# Substitutions in a minibinder for Comamonas polyglycerol phosphate synthase

The starting design was a 63-residue, three-helix minibinder modelled against polyglycerol phosphate synthase from Comamonas, with its second helix at the center of the interface. All structures and outcomes described here are model predictions, and none was checked by experiment.

Target sequence (possibly a single domain): MGLNREVYALTSDEKGEFLPVKKPSAVHLAWGDTSGLPDKLMLVVAESWGKSKDEKIVSHEISSLVQSKNISNLKIGNVSSGGATIYGEFRELCGIVPTKLKFRKVNKEDLIGCLPNDLMANGYKTVSLHGAHGTMYDRMTWYPLVGIQKMLFKENLPFDKTKECYSFPGYCDRYLFEHALHELKSVPKVLLYWMSLNSHTPYDKRDISFYDEAICKNGLGENYSEQLCVYHQLHYQFFKELEKMTHDPALKGMEVIVVGDHAPIFNDEESREKFEKNQVSSISFSVK

Starting design: MSLMDLLVEEFVIMFKKLKREIDPEEIDAELDEYARMFVSEAIVIDDFEEFLKEFVKKAKERL

Co-folded model of the target and the binder:
């Protein structure tokens, strides 16, 4: 058992503290100067979207965006990562690293400088979307402190058992695009922050609407686990639905960032070795 | 206090809150799924399933 990973952040009885990230986040790279940003902004922290060492599978995974005639200025990259999902959220929302996982006790002064607070001060409506319960990691408590005005979690999305993930207790991302679109159209100036859900371990094939083994065979070659293929299919599906959503004319001019939170978890070493340990993938683009 | 013990403590607090706010029977039936989600959102380690198994055992002792 790896005892030394993230141990320092969790061993203190001190109040929750944050340290600045040492390397730029995807938000800093794309939106570091908030004074020129368009009216509509979408930030997706893509659950478990690692930095693959294999460029072929990356190009298949994001092919819907690469081939799209409805987006411009597509930038493909990576950013440094550390920790897991919660660390990726603070990295992108705030450019900080938590020293503790006790978020019910967070000092709001440490979070005033987060992107949603800056945007809210500049007249943006700020909305979050996540298919799981907001009680998880006290997100309902700290999302408002980073500047999220409206939070959409499983608790307040329309009840529909047929939209739940097979992999996790929550609403699957493929069913949340209609809610994302609704919020993006609700007012002229809006930030939508989406923490995705179902590309998380365990990777469940039943959460895929269209499974195409050829994507994996062409991108991963001959030797890959089914779990690794399902993982890539889940991300491919998200990007395909994202591209489809950009066709709504109300989204013209929107800027989008999609960035991973951490490297994916796999039980087998062969799958783990296909990913960078301390980097995640990122993309950004504008909607035409 | 070990990393495991810290995570278990925070999970138990959160899990009890979920049971109060939602449906105790539904939440209890999905303990393993919530534990997996909780641990995977906090740490990334190579021996994840072994860690999770011990985590669930300790969480059940406190619940």
């Amino acid at each position: 058992m790896g005892l030394n990973r993230e141990v320092y952040a969790l061993t203190s009885d001190e109040k929750g503290e944050f340290l600045p990230v040492k390397k730029p986040s995807a938000v800093h790279l794309a939106w570091g100067d908030t004074s020129g940003l368009p009216d509509k902004l979408m930030l997706v922290v893509a659950e478990s979207w690692g930095k693959s060492k294999d460029e072929k599978i990356v190009s298949h995974e994001i092919s819907s965006l690469v081939q799209s005639k409805n987006i411009s200025n597509l930038k493909i990259g990576n950013v440094s990562s550390g920790g897991a999902t919660i660390y990726g959220e603070f990295r992108e929302l705030c450019g900080i690293v938590p020293t503790k996982l006790k978020f019910r006790k967070v000092n709001k002064e440490d979070l005033i400088g987060c992107l949603p607070n800056d945007l809210m001060a500049n007249g943006y409506k700020t909305v979050s979307l996540h298919g799981a319960h907001g009680t998880m990691y006290d997100r309902m408590t700290w999302y408002p402190l980073v500047g999220i005005q409206k939070m959409l979690f499983k608790e307040n999305l329309p009840f529909d058992k047929t939209k739940e993930c097979y992999s996790f207790p929550g609403y699957c991302d493929r069913y949340l695009f209609e809610h994302a679109l609704h919020e993006l159209k609700s007012v002229p100036k809006v930030l939508l922050y989406w923490m995705s859900l179902n590309s998380h371990t365990p990777y469940d094939k039943r959460d895929i609407s269209f499974y195409d083994e050829a994507i994996c065979k062409n991108g991963l070659g001959e030797n890959y686990s089914e779990q690794l293929c399902v993982y890539h299919q889940l991300h491919y599906q998200f990007f395909k639905e994202l591209e489809k959503m950009t066709h709504d004319p109300a989204l013209k001019g929107m800027e989008v960032i999609v960035v991973g939170d951490h490297a994916p978890i796999f039980n087998d070493e062969e799958s783990r070795e296909k990913f960078e340990k301390n980097q995640v993938s990122s993309i950004s683009f504008s909607v035409k | 206090m070990s990393l495991m013990d810290l995570l278990v403590e925070e999970f138990v607090i959160m899990f009890k809150k979920l049971k109060r706010e939602i449906d105790p029977e539904e939440i209890d039936a999905e303990l393993d799924e919530y534990a997996r989600m909780f641990v995977s959102e906090a740490i990334v380690i190579d021996d994840f399933e072994e860690f999770l198994k011990e985590f669930v055992k300790k969480a059940k002792e406190r619940l």

In binder helix 2, Met37 and Phe38 lay against a largely nonpolar target surface formed by Ala132, Met136, Tyr137 and Phe168. Binder Glu41 made backbone hydrogen bonds with the target's Thr85 and Ile86 and a salt bridge with its Arg139. Helix 1 ran past target residues Lys102, Arg104, His133 and Thr135, while the loop after helix 2 and the start of helix 3 reached the target's His262, Ile265 and Arg272. Each variant was made from the running best and compared with it. All substitutions refer to the binder.

Variant 1. I22M+E50D+F51L was computed to be strongly unfavorable. The complex could not be modelled reliably. Ile22, in the loop after helix 1, had rested against target His133, whereas the two helix 3 positions had no consistent target contact. Replacing Phe51 with a smaller residue may have loosened the binder's own core, but the three effects could not be separated.

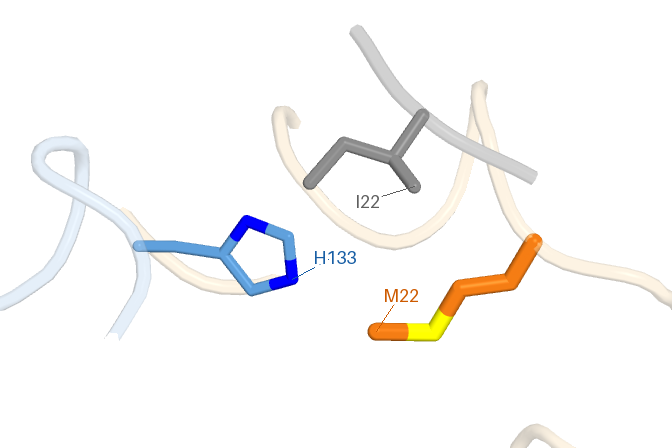
I22M near target His133, with the variant superimposed on the earlier design's pose; the old side chain is gray, the new one orange and target residues blue. Dashes in these pictures mark polar contacts in a single prediction; only those that persist from model to model count as bonds in the text.

Variant 2. With L3D+V44I+D47R, the modelled interface deteriorated. Loop residue Ile44 kept the valine's contacts with target Ala84 and His262, and position 47 had no stable partner before or after. In helix 1, Asp3 lay against target Val7 where leucine had met target Leu10, placing a charge beside a nonpolar group. The binder also lost contacts from Lys17 and Glu21 to target Thr135 and from Ile22 to target His133. No single cause stood out.

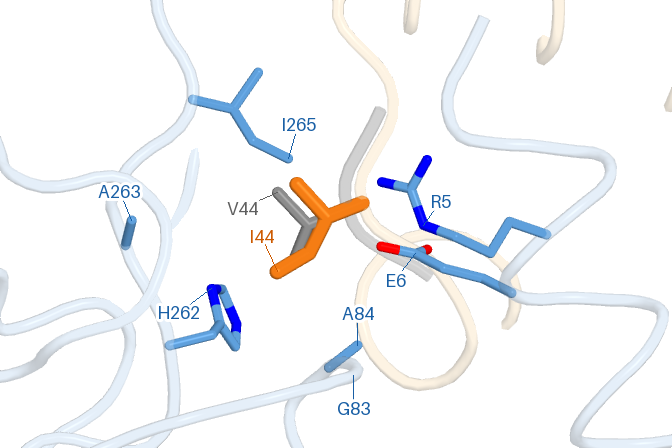
V44I with target Gly83, Ala84, His262, Ala263 and Ile265.

Variant 3. E33K+A42G was favored by the calculation and became the running best. Both positions lie in helix 2. Lys33 rested on target Pro169, as the glutamate had. Ala42 had only grazed target Ala84, Tyr87, Leu101 and Tyr137, whereas Gly42 formed a backbone hydrogen bond to Tyr137, suggesting that removal of the methyl group allowed a closer approach. Binder Glu21 switched its hydrogen bond from target Thr135 to His133, and binder Met37 gained contact with Pro169. Binder Lys17 and Leu18 also left Thr135, so those contacts appeared dispensable.

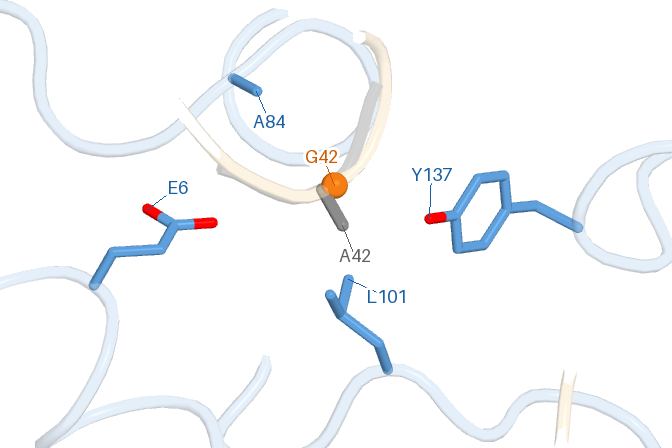
A42G with target Glu6, Ala84, Leu101 and Tyr137.

Variant 4. E21L+K33N+F38E+D46E gave much weaker predicted binding. No dependable binding mode emerged. Phe38 had covered target Met136 and Tyr137, and a carboxylate there would be costly to bury, making F38E a plausible cause. However, Leu21 also removed the side chain that hydrogen-bonded to target His133, Asn33 shortened the one resting on target Pro169, and Glu46 lengthened the salt-bridge partner of target Arg272.

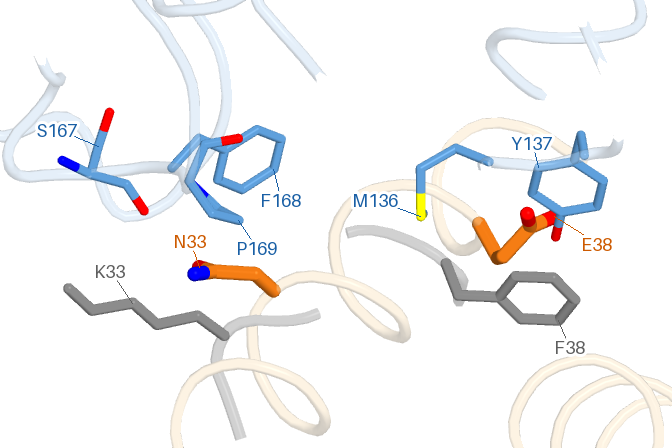
F38E and K33N, superimposed on the earlier design's pose, with target Met136, Tyr137, Phe168 and Pro169.

Variant 5. The calculation strongly disfavored L3M+E10W+I43R. The binder's placement became uncertain. Glu10 in helix 1 had contacted target Lys102 and formed a salt bridge with Arg104, a pairing that neutral tryptophan cannot reproduce. Arg43 brought a charge to a loop position that had lightly touched the target's nonpolar Leu10, Ala84 and Ile265. Either seemed more disruptive than the conservative replacement of Leu3, which had lain against target Val7 and Leu10.

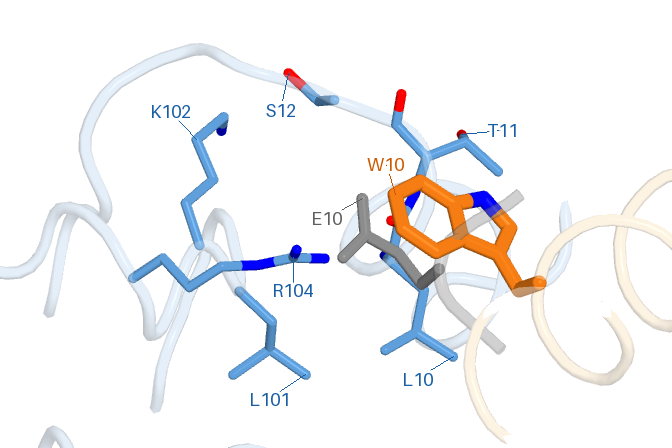
E10W with target Leu10, Leu101, Lys102 and Arg104.

Variant 6. L3K+I13P+L18M+E41K was expected to hurt greatly. The model found no well-defined complex. Lys41 reversed the charge that had paired with target Arg139. Pro13 replaced an isoleucine lying against target Arg104 and probably distorted helix 1, since proline cannot donate a backbone hydrogen bond. Nonpolar side chains were also exchanged at position 3, beside target Val7 and Leu10, and position 18, beside target His133.

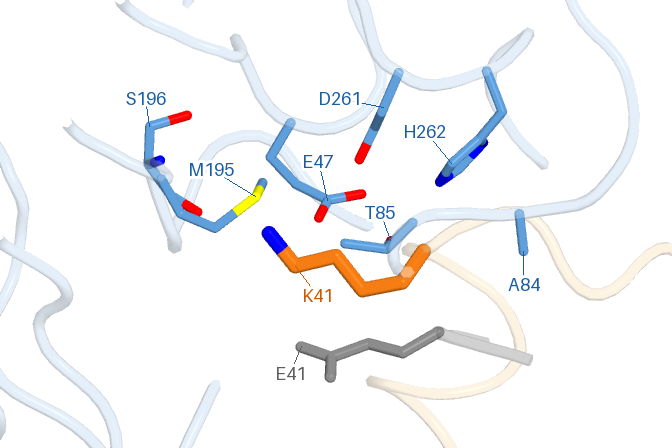
E41K, superimposed on the earlier design's pose, with target Glu47, Thr85, Asp261 and His262.

Variant 7. After D46S+F48Y, the modelled interface deteriorated sharply. The binder shifted, and neither new residue held a consistent target contact. Asp46 had formed a salt bridge with target Arg272, and Phe48 in helix 3 had rested on target Ile265. Removing the charge and adding a hydroxyl to the ring may have released this end of the interface. Binder Ile13, Glu21 and Arg36 also lost their respective target partners, Arg104, His133 and Phe168.

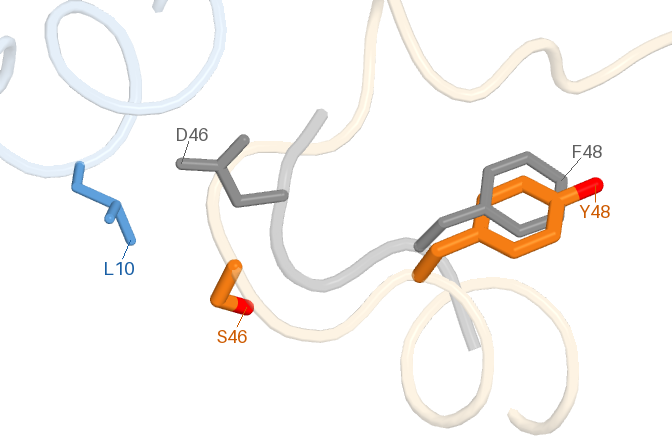
D46S and F48Y, with the old binder superimposed on the new pose and target Leu10 drawn.

Variant 8. For L3M+M37L+S40A, predicted binding was stronger, and this design became the running best. Leu37 in helix 2 kept the contacts with target Met136, Phe168 and Pro169 and exchanged Ala132 for Leu197, suggesting that its branched tip suited this nonpolar pocket. Ala40, a good helix former, stayed against target His200 without the serine's hydrogen bond. Met3 met target Leu101 instead of Val7 and Leu10. Binder Val44 and Phe48 gained contacts with target Ile265 and His200, respectively, and binder Glu41 no longer lay close to the like-charged target Glu47. The gain could be credited only to the set.

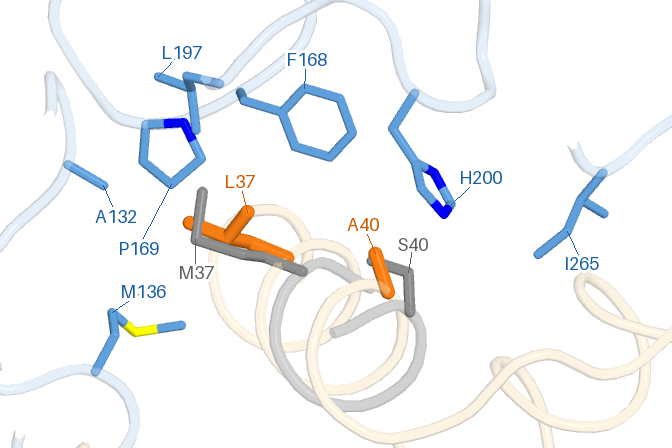
M37L and S40A with target Met136, Phe168, Pro169, Leu197 and His200.

Variant 9. R20K+E41Q was strongly disfavored by the calculation. The binder adopted a different pose. Residue 41 left target Thr85, Ile86, Tyr137 and Arg139, instead forming hydrogen bonds with the target's Gly83 backbone and His262 and touching Ile265. Position 20 in helix 1 had no regular target contact as either arginine or lysine. Loss of the original seating may explain the result, but the contacts did not show which substitution caused the move.

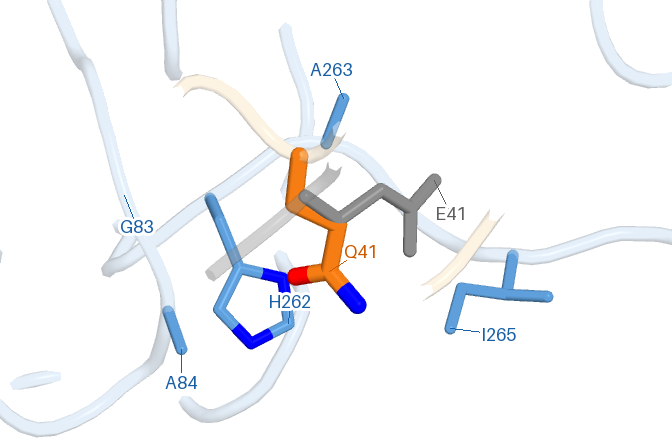
E41Q, with the old binder superimposed on the new pose, near target Gly83, Ala84, His262 and Ile265.

Variant 10. E21L+L37I+I45K+E49D was computed to be highly unfavorable. Its position on the target was unresolved. Isoleucine branches closer to the backbone than leucine and may have fitted poorly at position 37, among target Met136, Phe168, Pro169 and Leu197. Leu21 again removed the hydrogen-bonding partner of target His133. Lys45 replaced a loop isoleucine that had touched target Met1, while position 49 had only brushed target Asn267.

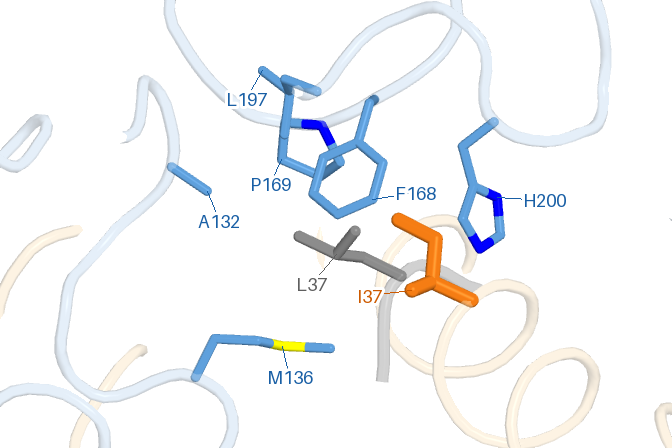
L37I with target Met136, Phe168, Pro169 and Leu197.

Variant 11. Predicted binding was far weaker with L18I+A40P+E41D+D46N. The binder shifted, and Asp41 traded the target's Thr85, Ile86 and Arg139 for hydrogen bonds with His200 and His262, close to the like-charged target Glu47. Pro40 moved from target His200 to Ala84, and the Gly42 backbone bond to target Tyr137 disappeared. Asn46 scarcely reached target Arg272, although Ile18 stayed on target His133. A proline next to a shortened side chain probably disturbed the end of helix 2.

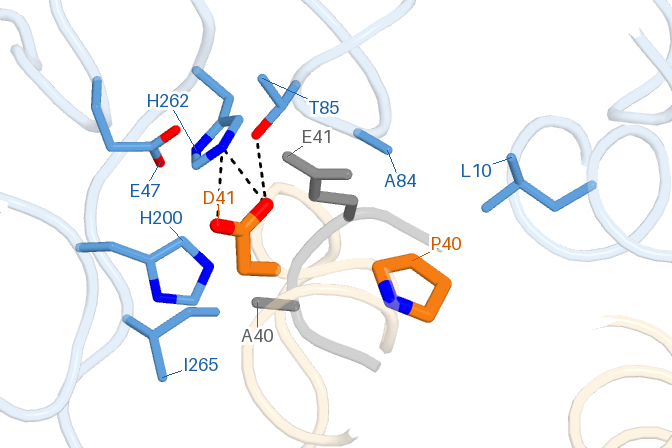
E41D and A40P, with the old binder superimposed on the new pose, near target Glu47, Ala84, His200 and His262.

Variant 12. The modelled interface deteriorated greatly with Y34E+E41K+D46N. No reliable arrangement was obtained. Glu34 replaced a helix 2 aromatic ring that had lain on target Met136 and Pro169, and Asn46 removed the negative charge beside target Arg272. As in variant 6, Lys41 put a positive charge at the position facing target Arg139, although its effect was not isolated in either case.

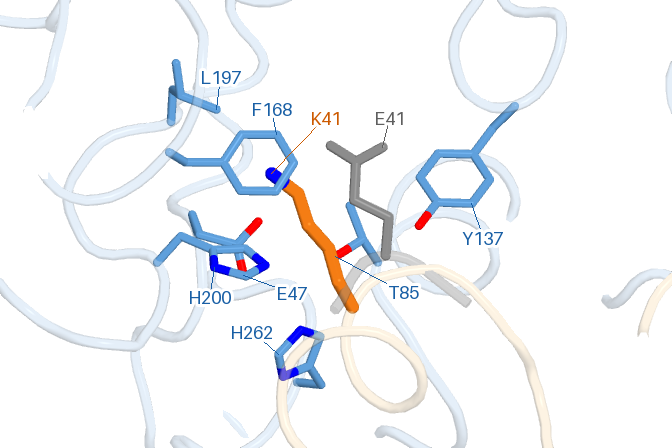
E41K with target Glu47, Thr85, Tyr137 and His200.

Variant 13. L6E+K17E+E41Q+E61K was computed to be favorable and replaced the running best. Gln41 retained the backbone bonds to target Thr85 and Ile86 and the contact with Tyr137. In place of the salt bridge, it hydrogen-bonded to both Arg139 and His130 of the target, as suits an amide that can donate and accept. Glu6 and Glu17 in helix 1 and Lys61 in helix 3 had no persistent target contacts, though Lys17 had skimmed target Asp138. Because E41Q was also present in variant 9, any benefit of glutamine apparently depended on the accompanying substitutions, whose role the contacts did not explain.

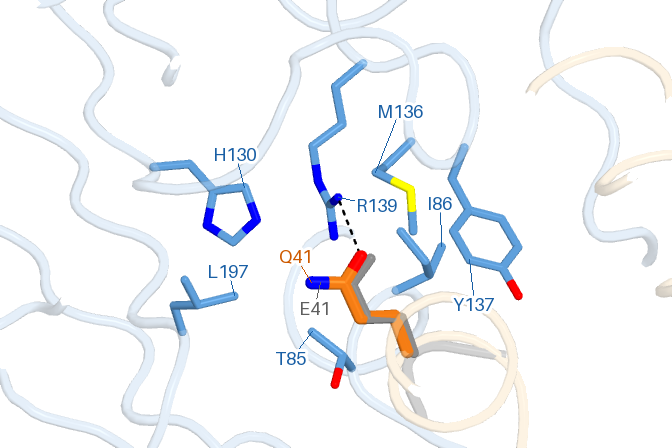
E41Q with target Thr85, Ile86, His130, Tyr137 and Arg139.

Variant 14. R36A+L37E+I45W was expected to hurt substantially. In a shifted pose, Glu37 hydrogen-bonded to target Thr85 and Tyr137 but left Pro169 and Leu197 and approached the like-charged target Glu47. Ala36 lost the arginine's contacts with target Phe168 and Pro202, and Trp45 found no stable partner where isoleucine had grazed target Ile265. Binder Phe38 lost its backbone bond to Tyr137, and binder Ala40 left target His200. New contacts from binder Leu18, Glu21 and Glu30 apparently did not offset the disruption of the nonpolar center.

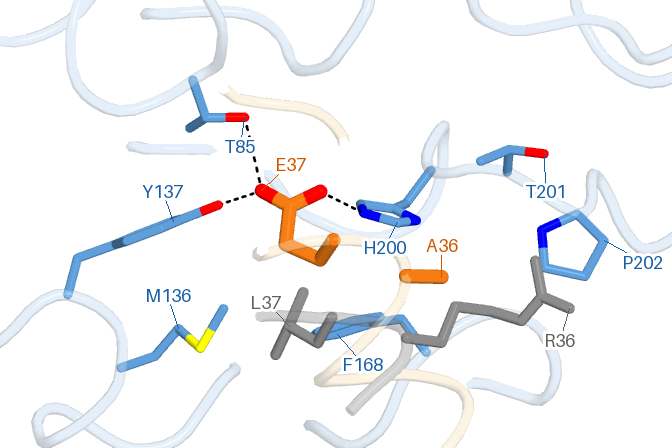
L37E and R36A with target Thr85, Met136, Tyr137, Phe168 and Pro202.

Variant 15. L7M+G42K was computed to be very unfavorable. The binder could not be placed with confidence. Both original residues had engaged target Tyr137, Leu7 in helix 1 through nonpolar contact and Gly42 through its backbone. A long, charged lysine probably did not fit where glycine had approached so closely, consistent with variant 3, although Met7 may have contributed.

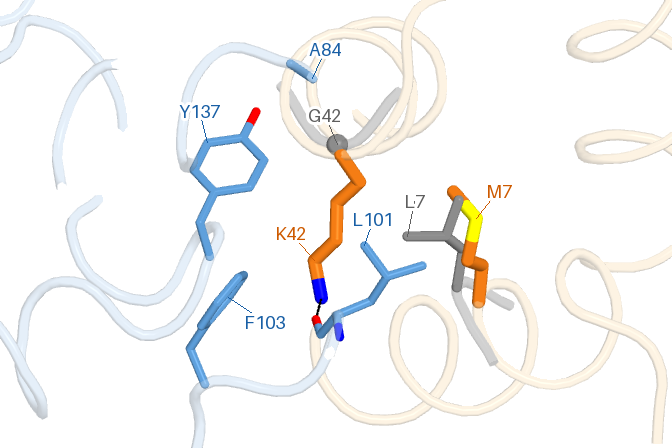
G42K and L7M with target Ala84, Leu101, Phe103 and Tyr137.

The overall best was variant 13, which carried L3M+L6E+K17E+E33K+M37L+S40A+E41Q+A42G+E61K. Its interface was modelled with confidence, and the calculation strongly favored it over the starting design.

Final design: MSMMDELVEEFVIMFKELKREIDPEEIDAELDKYARLFVAQGIVIDDFEEFLKEFVKKAKKRL

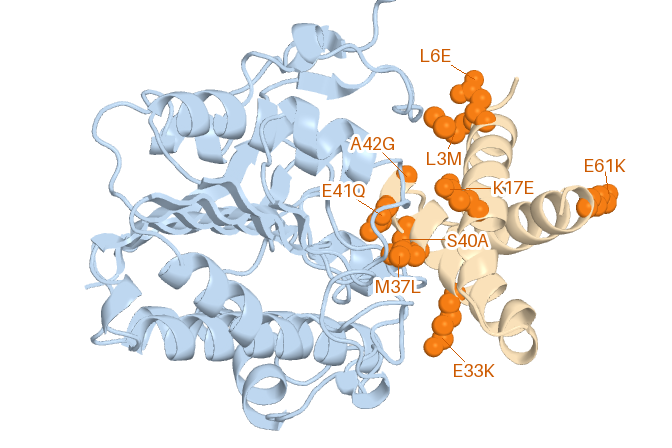
The whole final complex, with the target pale blue, the binder pale orange and side chains that differ from the start shown as orange spheres.

For this target, the predictions favored an interface carried by binder helix 2, though every preference was inferred from combined substitutions. They favored leucine at position 37 and aromatic rings at 34 and 38, covering the target's Met136, Tyr137, Phe168, Pro169 and Leu197, with the long Arg36 side chain reaching Pro202. Small residues suited position 40 (alanine against target His200) and position 42 (glycine against target Tyr137). Position 41 suited glutamate or, in the final context, glutamine, reaching target Arg139 while its backbone bonded to Thr85 and Ile86.

At the edges, the favored designs kept acidic Glu10 and Asp46 opposite target Arg104 and Arg272, Glu21 near target His133, and nonpolar Val44 and Phe48 by target Ile265. The calculation disfavored variants with acidic residues at binder positions 34, 37 or 38, lysine at 41 or 42, aspartate at 41, proline in the contacting helices, or loss of the negative charge at 10 or 46.